Fitting a nanobody to a hydrophobic surface with acidic edges

A surface that mixes nonpolar and charged groups sets a binder two tasks: it must cover the first without burying the second unpaired or confronting them with like charges. The site examined here, on a bacterial YdhG-like domain-containing protein, posed this problem. It was largely helical, with hydrophobic side chains lying among threonines and bordered by several carboxylates and an arginine.

Target sequence: MNANPDSVVEQVFTSYPVGIREPLLELRALIIEVAAATEGVGPLTETLKWGQPSYLTEQSKSGTTVRIDQFDEGHVAVLVNCQTTLIETARIAFPDLTYSKSRAIVLPTSDELPRDELGLFIAMALTYKLRK

Starting nanobody: DVQLQASGGGSVQAGGSLRLSCVASQNISSFEFLGWYRQVPGSQRERVALIVGDRAEYAGSVEGRFTISRDNAKNSIYLQMNNLKPEDSAVYYCRAIAPRSYWGQGTQVTVSS

Co-folded model of the target and the binder:
């Protein structure tokens, strides 16, 4: 995956408030790291879906799309398709995290990201279709 | 319905090793989440080691000493426990989520000083 400073995705990151941008960049880095370290995932495609930075397993077709965005003034989110079982499973495995409906993990910008839990969740999402 | 059968517990002196096994009645490749938990009497079950695909995460107290692994061909999940300490004494439970949560019956680990 290539980062292009003039790309449409990079412009979206620049448009976030500073307190939102930094944790979103950390989430982006974690998604890339997990993809590289997880067998069967291969290279990700970074694009926009609904104006949100989005990470697709287009080449391998191993998983479902992971999106990240601002949730509100003090929160960011990791989002997945609401028709998957991913959030249902995450609620059971990680009951102390905050969720929205069946589509998002919601993360306060005031705290360090829970990287262990998020890494496992991202791995679940990026390999979702390999378990079908 | 999924059955999980845990084994491999026992008594060992501090510094020793044990390998726990958990055999599932169904194909574990379809489970979204697998892990090992432990419980000391009077306390809540605590996470020890979790695995999704080949990605593993560990509780800080066991990191570097314990290794979780899976063997899909044998429908088994393992916990290799090295350099055991008396604080590791507990009943160890395997867990699988798909998306319903299933627990093994537990296996006792006792580490003497």
């Amino acid at each position: 995956m290539n980062a292009n400073p003039d790309s449409v995705v990079e412009q979206v990151f620049t448009s976030y408030p500073v307190g939102i941008r930094e944790p979103l960049l950390e989430l982006r880095a974690l998604i890339i790291e997990v993809a590289a370290a997880t067998e069967g995932v291969g290279p990700l495609t970074e694009t926009l879906k609904w104006g949100q930075p989005s990470y697709l397993t287009e080449q391998s077709k191993s998983g479902t799309t992971v999106r990240i965005d601002q949730f509100d003034e003090g929160h960011v989110a990791v989002l997945v398709n609401c028709q998957t079982t991913l959030i249902e499973t995450a609620r059971i495995a990680f009951p102390d995290l905050t969720y929205s409906k069946s589509r998002a993990i919601v993360l306060p910008t005031s705290d360090e990201l829970p990287r262990d839990e998020l890494g496992l969740f991202i791995a679940m999402a990026l390999t979702y279709k390999l378990r079908k | 319905d999924v059955q999980l059968q845990a084994s491999g517990g026992g008594s060992v002196q501090a510094g020793g090793s044990l390998r726990l096994s958990c055999v599932a009645s169904q194909n574990i490749s379809s489970f979204e989440f697998l892990g090992w938990y432990r419980q000391v009497p009077g306390s809540q079950r605590e996470r020890v080691a979790l695995i999704v695909g080949d990605r593993a995460e560990y509780a800080g107290s066991v990191e570097g000493r314990f290794t979780i692994s899976r063997d899909n061909a044998k429908n088994s999940i393992y916990l290799q426990m090295n350099n055991l300490k008396p604080e590791d004494s507990a009943v160890y439970y395997c867990r699988a989520i798909a998306p319903r949560s299933y627990w093994g019956q537990g296996t006792q680990v006792t580490v003497s000083s």

Residues were numbered sequentially along each chain, not by an antibody convention. Every structure described, and every gain, loss or lack of effect, was a computational estimate and not a measurement.

At the start, the binder's CDR1 and CDR3 lay along the target segment from T85 to F94, CDR2 covered the helix around target L120, and framework R47 formed a salt bridge with target E117. Each candidate was made by editing the best binder so far, called the parent, and was compared with it.

The first candidate carried S30W/E32Q in CDR1. S30 had only grazed target R131, whereas E32 had hydrogen-bonded to target T85 and T89 and rested against R131. The pair was predicted to weaken binding severely. No reliable pose emerged, so the new contacts were unknown. The bulky indole may not have fitted, or glutamine may have been a poorer partner than a carboxylate for the nearby hydroxyls and arginine.

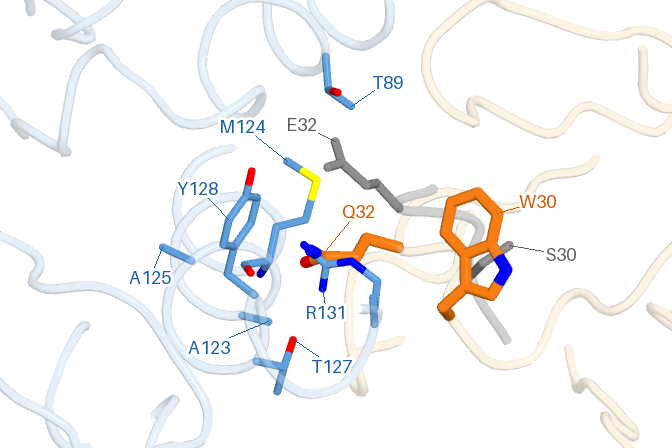
S30W/E32Q is overlaid on the parent's pose near target T89, M124 and R131, with old side chains gray, new ones orange and target residues blue. In every panel, a dashed line is a polar contact in that particular model; the discussion ignores those that don't recur across predictions.

E32L/F33L replaced the same glutamate and its neighbor F33, whose ring had lain against target A93 and F94. These edits were expected to hurt greatly, and the binder could not be placed with confidence. Leucine offers neither side-chain hydrogen bonds nor a flat aromatic face, and either loss could have been responsible.

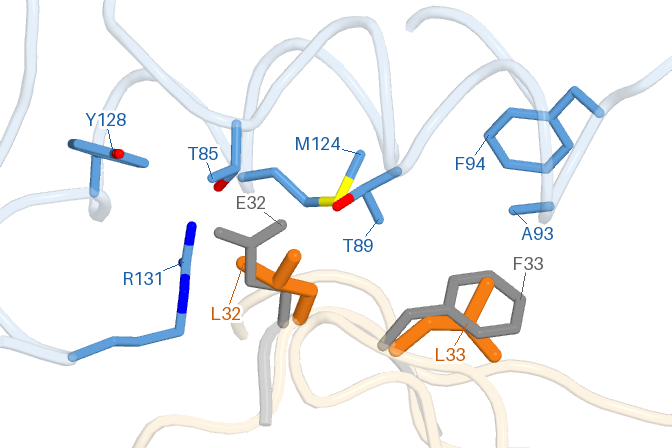
E32L/F33L is overlaid on the parent's pose beside target T85, T89, A93 and F94.

The single edit D54N altered a CDR2 aspartate that had sat close to the like charge of target E39. It was predicted to strengthen binding, and this candidate became the parent. N54 hydrogen-bonded to the backbone of target A37 and E39, while binder E32 gained contact with target M124, and binder F33 with target T89 and L120. Because asparagine keeps the size of aspartate without its charge, relief of repulsion was the simplest explanation, perhaps aided by the new hydrogen bonds.

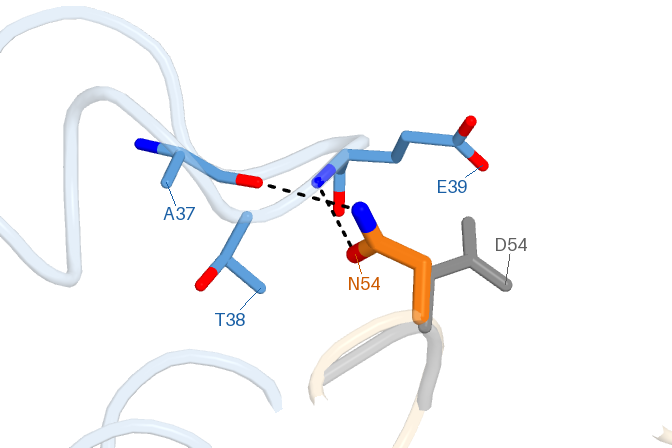
D54N is shown with target A37, T38 and E39.

In L50E/S101Y, the CDR2 leucine had been nestled against target F94 and L120, and the CDR3 serine had just reached target I92. Predicted binding weakened sharply, with no dependable pose. The cost of stripping water from a carboxylate between two hydrophobic side chains was a likely cause, although crowding by the tyrosine could not be excluded.

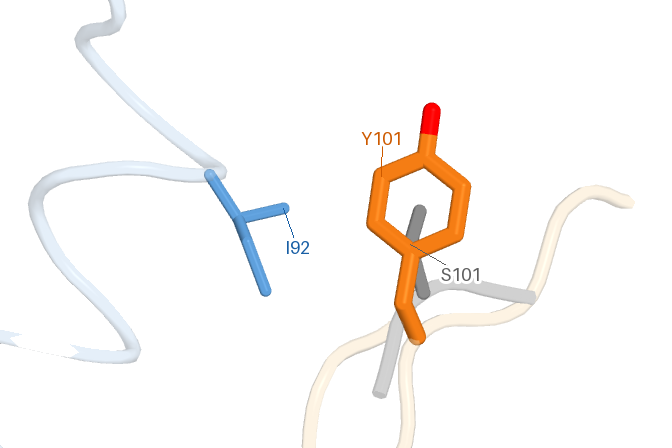
S101Y is overlaid on the parent's pose next to target I92.

G53V/P99G changed a CDR2 glycine with no stable target contact and a CDR3 proline that had leaned on target T85, E88 and T89. The combination was expected to help, and both edits were carried forward. V53 now met target T38 and T127, whereas G99 merely brushed target E88 and I92. Valine may have added useful packing, or removing the proline may have let CDR3 relax; the two effects were not separated.

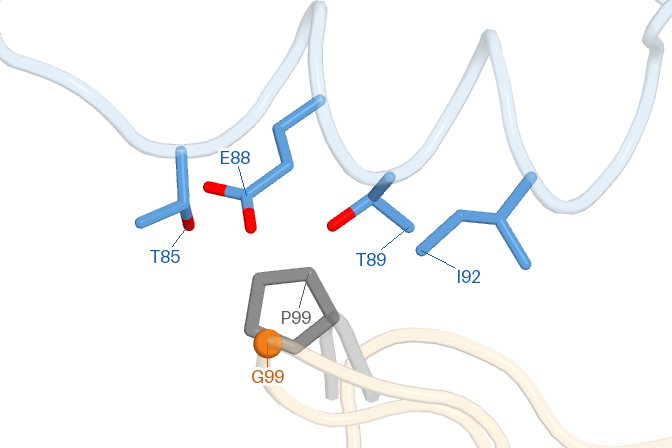
P99G is shown with target T85, E88, T89 and I92.

The next candidate was R55L/I97Y. In CDR2, R55 had lain across target G119 and L120, and in CDR3, I97 had touched target T89, I92 and A93. Together the edits were predicted to strengthen binding, making this the new parent. L55 settled against target V34, A37 and T38, and Y97 retained T89 and I92. Target A93 now met binder L50 and accepted a backbone hydrogen bond from binder R47, while binder E57 no longer sat close to the charge of target D116. The gain may have reflected this wider reseating as much as either new side chain.

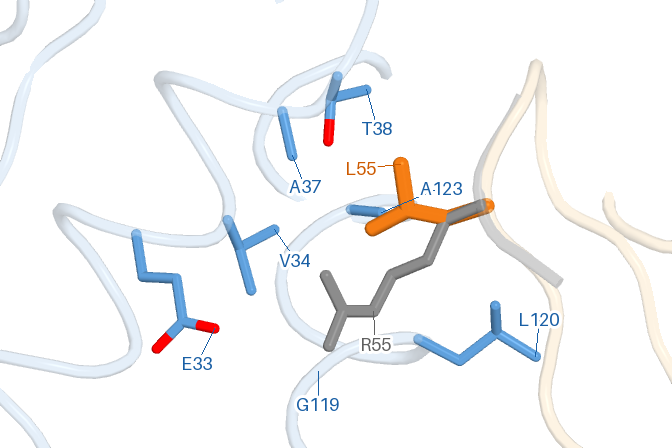
R55L is shown among target V34, A37, T38, G119 and L120.

V52W/Y97H replaced a CDR2 valine seated on target L120, A123 and M124, along with the tyrosine on target T89 and I92. A large loss of binding was predicted. W52 reached target R131 but gave up A123, H97 kept only I92, and binder E32 and F33 both lost packing. The tryptophan was plausibly too large for the valine's place and disturbed CDR1, though the histidine may have contributed.

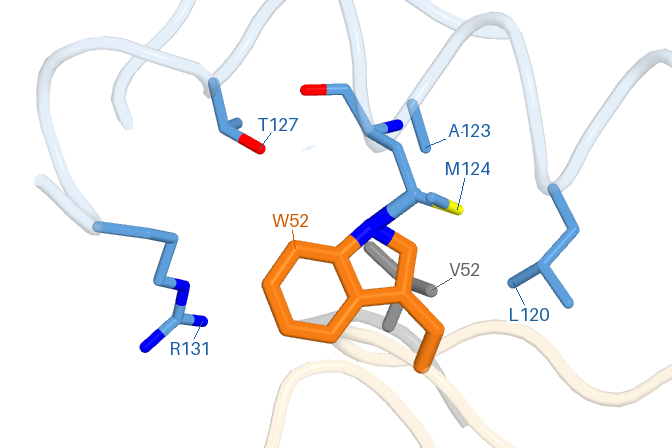
V52W is shown with target L120, A123, M124 and R131.

E57L/Y97E changed that tyrosine together with E57 of CDR2, which had rested on target F94 and D116, near the like charge of E117. The edits were expected neither to help nor to hurt appreciably, so the parent was kept. L57 contacted target D116, E117 and L120, E97 touched only I92, and binder E32 regained its hydrogen bond to target T85. Either both positions were permissive, or relief of repulsion at one offset lost packing at the other.

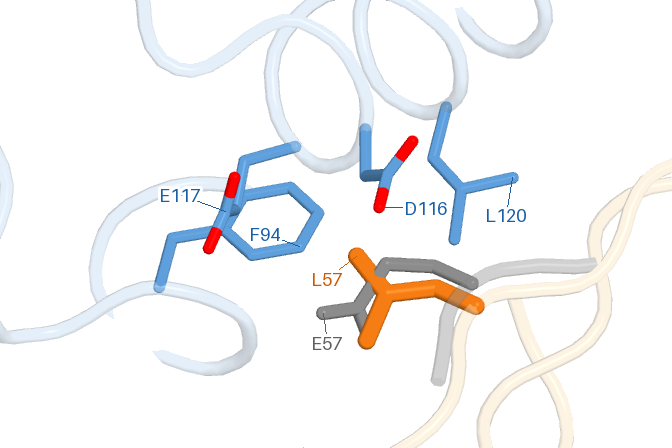
E57L is shown with target F94, D116, E117 and L120.

In N54K/E57N, the glutamate beside target F94 and D116 was edited along with the asparagine that had bonded to the backbone of target A37 and E39. This candidate was predicted to bind more weakly. K54 scarcely reached E39, N57 lay against target L120, and binder L55 lost target T38. Lysine thus formed no salt bridge in exchange for the backbone bonds, which may have mattered, but the cost could not be assigned to one edit.

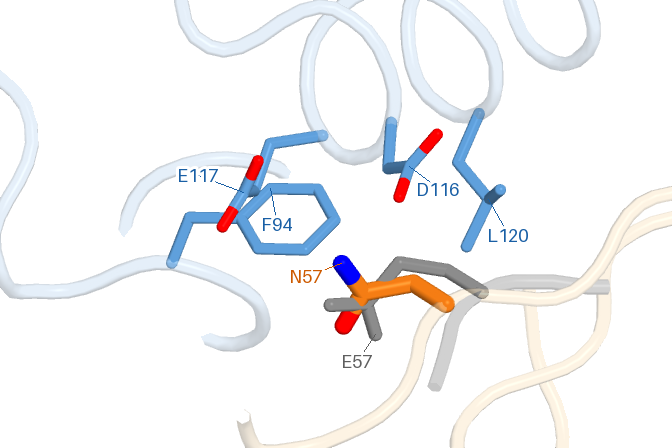
E57N is shown beside target F94, D116, E117 and L120.

L55R/E57A restored the original arginine where leucine had covered target V34, A37 and T38, and shortened the glutamate next to target F94 and D116. Predicted binding was essentially unchanged. R55 formed a salt bridge with target E33 and lay along V34, G119 and L120, while A57 touched D116 and L120. Position 55 therefore appeared to allow either a nonpolar contact or an ion pair, at least in this combination.

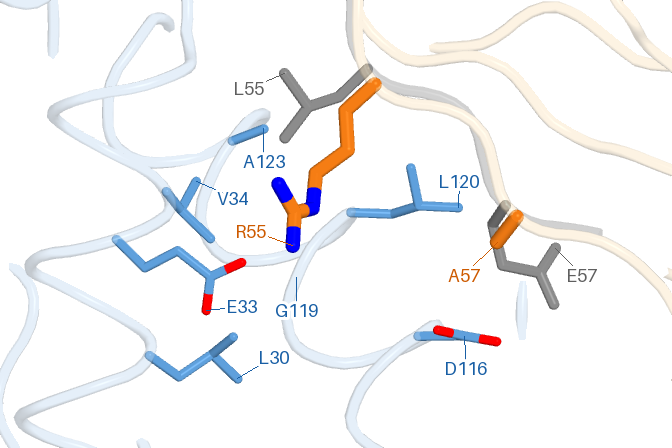
L55R/E57A is shown with target E33, V34, D116, G119 and L120.

E57K/G99D reversed the charge beside target D116 and E117 and replaced a glycine that had only skimmed target E88. The expected effect was neutral. K57 made a salt bridge with D116, and D99 found no consistent partner. Such a bridge may be worth little where water competes for both charges, or it may have been offset by packing lost at binder F33, L50 and L55.

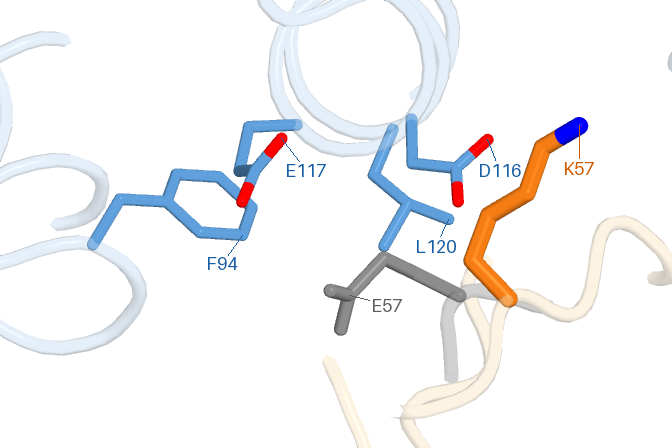
E57K is shown near target F94, D116, E117 and L120.

V53E/N54M altered adjacent CDR2 residues, the valine against target T38 and T127 and the asparagine bonded to the backbone of A37 and E39. Binding was predicted to stay about the same. E53 still met both threonines, but M54 had no lasting contact. The backbone hydrogen bonds thus seemed dispensable here, supporting the inference that D54N had helped mainly by removing a charge.

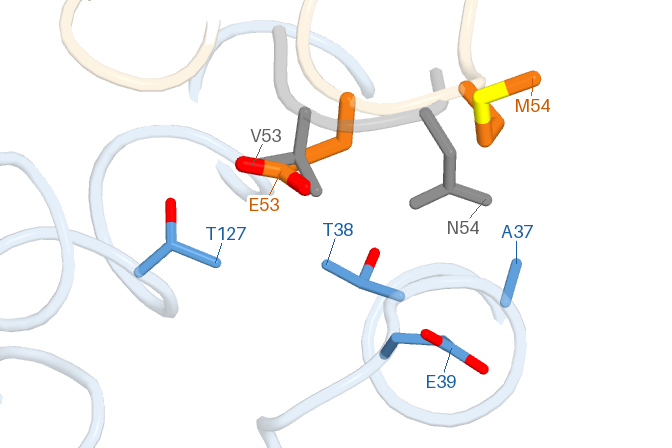
V53E/N54M is shown with target A37, T38, E39 and T127.

F31L/V53A replaced a CDR1 phenylalanine at the fringe of target R131 and trimmed the valine on target T38 and T127. Neither a clear gain nor a clear loss was predicted. L31 remained peripheral, A53 only grazed the threonines, and binder E32 lost packing against target T89 and R131, while binder L55 gained target A123. Close packing at position 53 was apparently not essential.

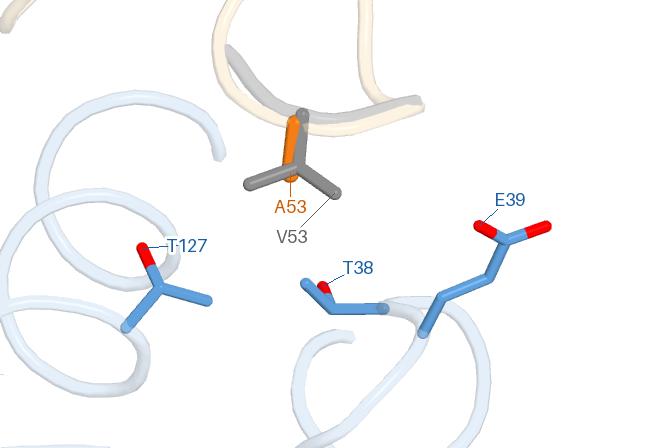
V53A is shown with target T38, E39 and T127.

S30R/S101D placed charges at two serines that had been in marginal contact with target R131 and I92, respectively. The pair was expected to make little difference. Both new side chains stayed equally marginal and probably remained solvated, which would explain why an arginine was tolerated near R131.

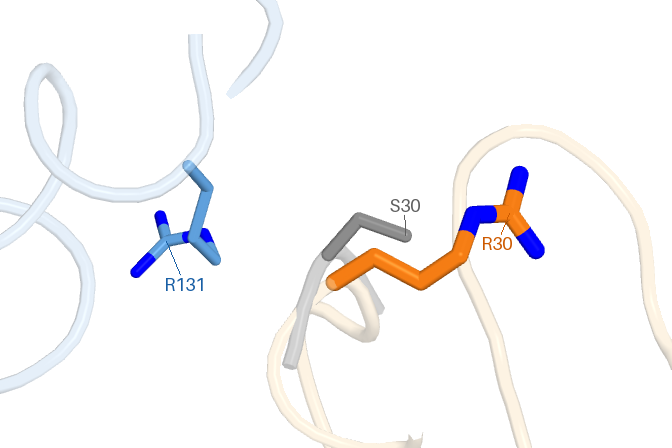
S30R is shown with target R131.

F33R changed only the CDR1 phenylalanine, which in the parent sat among target T89, I92, A93 and M124. It was predicted to weaken binding drastically. The binder adopted a different pose, in which R33 hydrogen-bonded to target Y16 and the backbone of G51 and formed a salt bridge with D69. These contacts lay outside the original site, suggesting that its largely nonpolar center could not accommodate a charged guanidinium group in place of the ring.

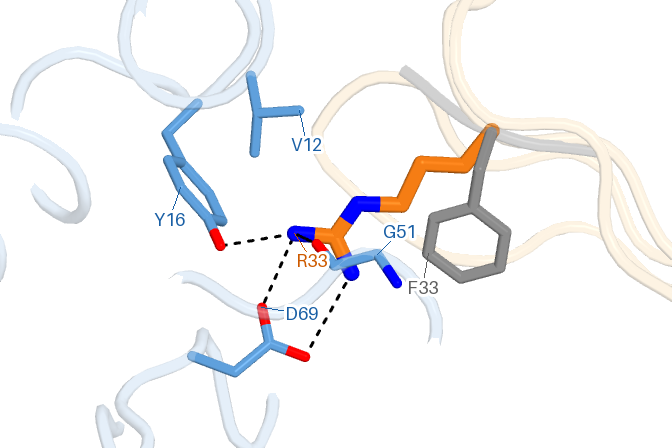
F33R is shown near target V12, Y16, G51 and D69, with the parent overlaid on the candidate's pose.

A56G/Y97F removed a CDR2 methyl group that had just reached target L120, and the hydroxyl of the tyrosine lying on target T89 and I92. The edits left predicted binding much as it was, and the parent was retained. G56 stayed at the edge of L120 and F97 kept both contacts, implying that the hydroxyl had contributed little.

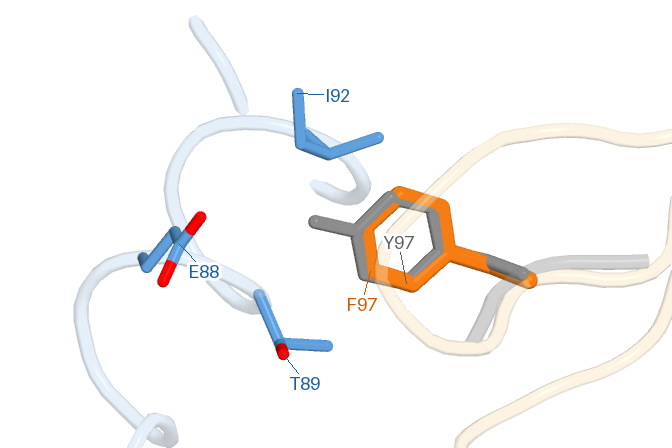
Y97F is shown with target E88, T89 and I92.

The best design overall was therefore the sixth candidate, which had accumulated G53V/D54N/R55L/I97Y/P99G. It was predicted to bind far more strongly than the starting nanobody, and its interface was modelled with confidence.

Final sequence: DVQLQASGGGSVQAGGSLRLSCVASQNISSFEFLGWYRQVPGSQRERVALIVVNLAEYAGSVEGRFTISRDNAKNSIYLQMNNLKPEDSAVYYCRAYAGRSYWGQGTQVTVSS

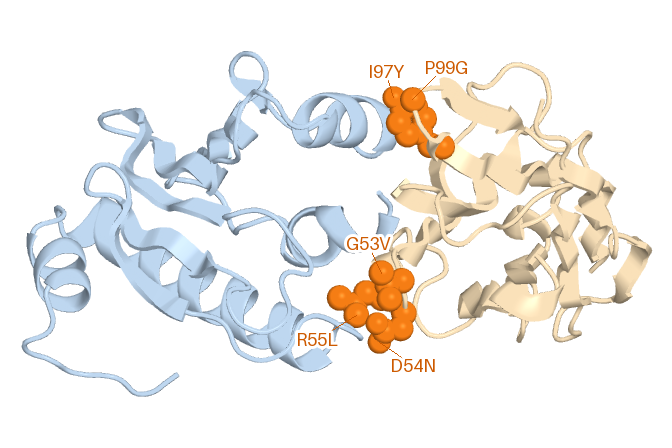
The whole final complex is shown with the target pale blue, the binder pale orange and the side chains that differ from the start as orange spheres.

Taken together, the predictions favored a binder with a closely fitted hydrophobic center. This comprised aromatic F33 against target T89, I92, A93 and M124, aliphatic L50 against target A93, F94 and L120, and compact V52 against target L120, A123 and M124. Polar contacts flanked it, with binder E32 bonding to target T89 and binder R47, which was never edited, pairing with target E117. Every candidate that altered position 32, 33, 50 or 52 fared far worse, although only F33 was tested alone.

Around this center, the predictions favored an uncharged residue at binder position 54, facing target E39. They also favored V53 with G99 and L55 with Y97, but these gains came in pairs, and all four positions, like position 57, accepted quite different side chains in some combinations. New salt bridges at the rim brought no net predicted benefit. The changes to avoid were charge in the hydrophobic center, an aspartate at position 54 and, less certainly, a bulky residue at 52 or loss of the carboxylate at 32.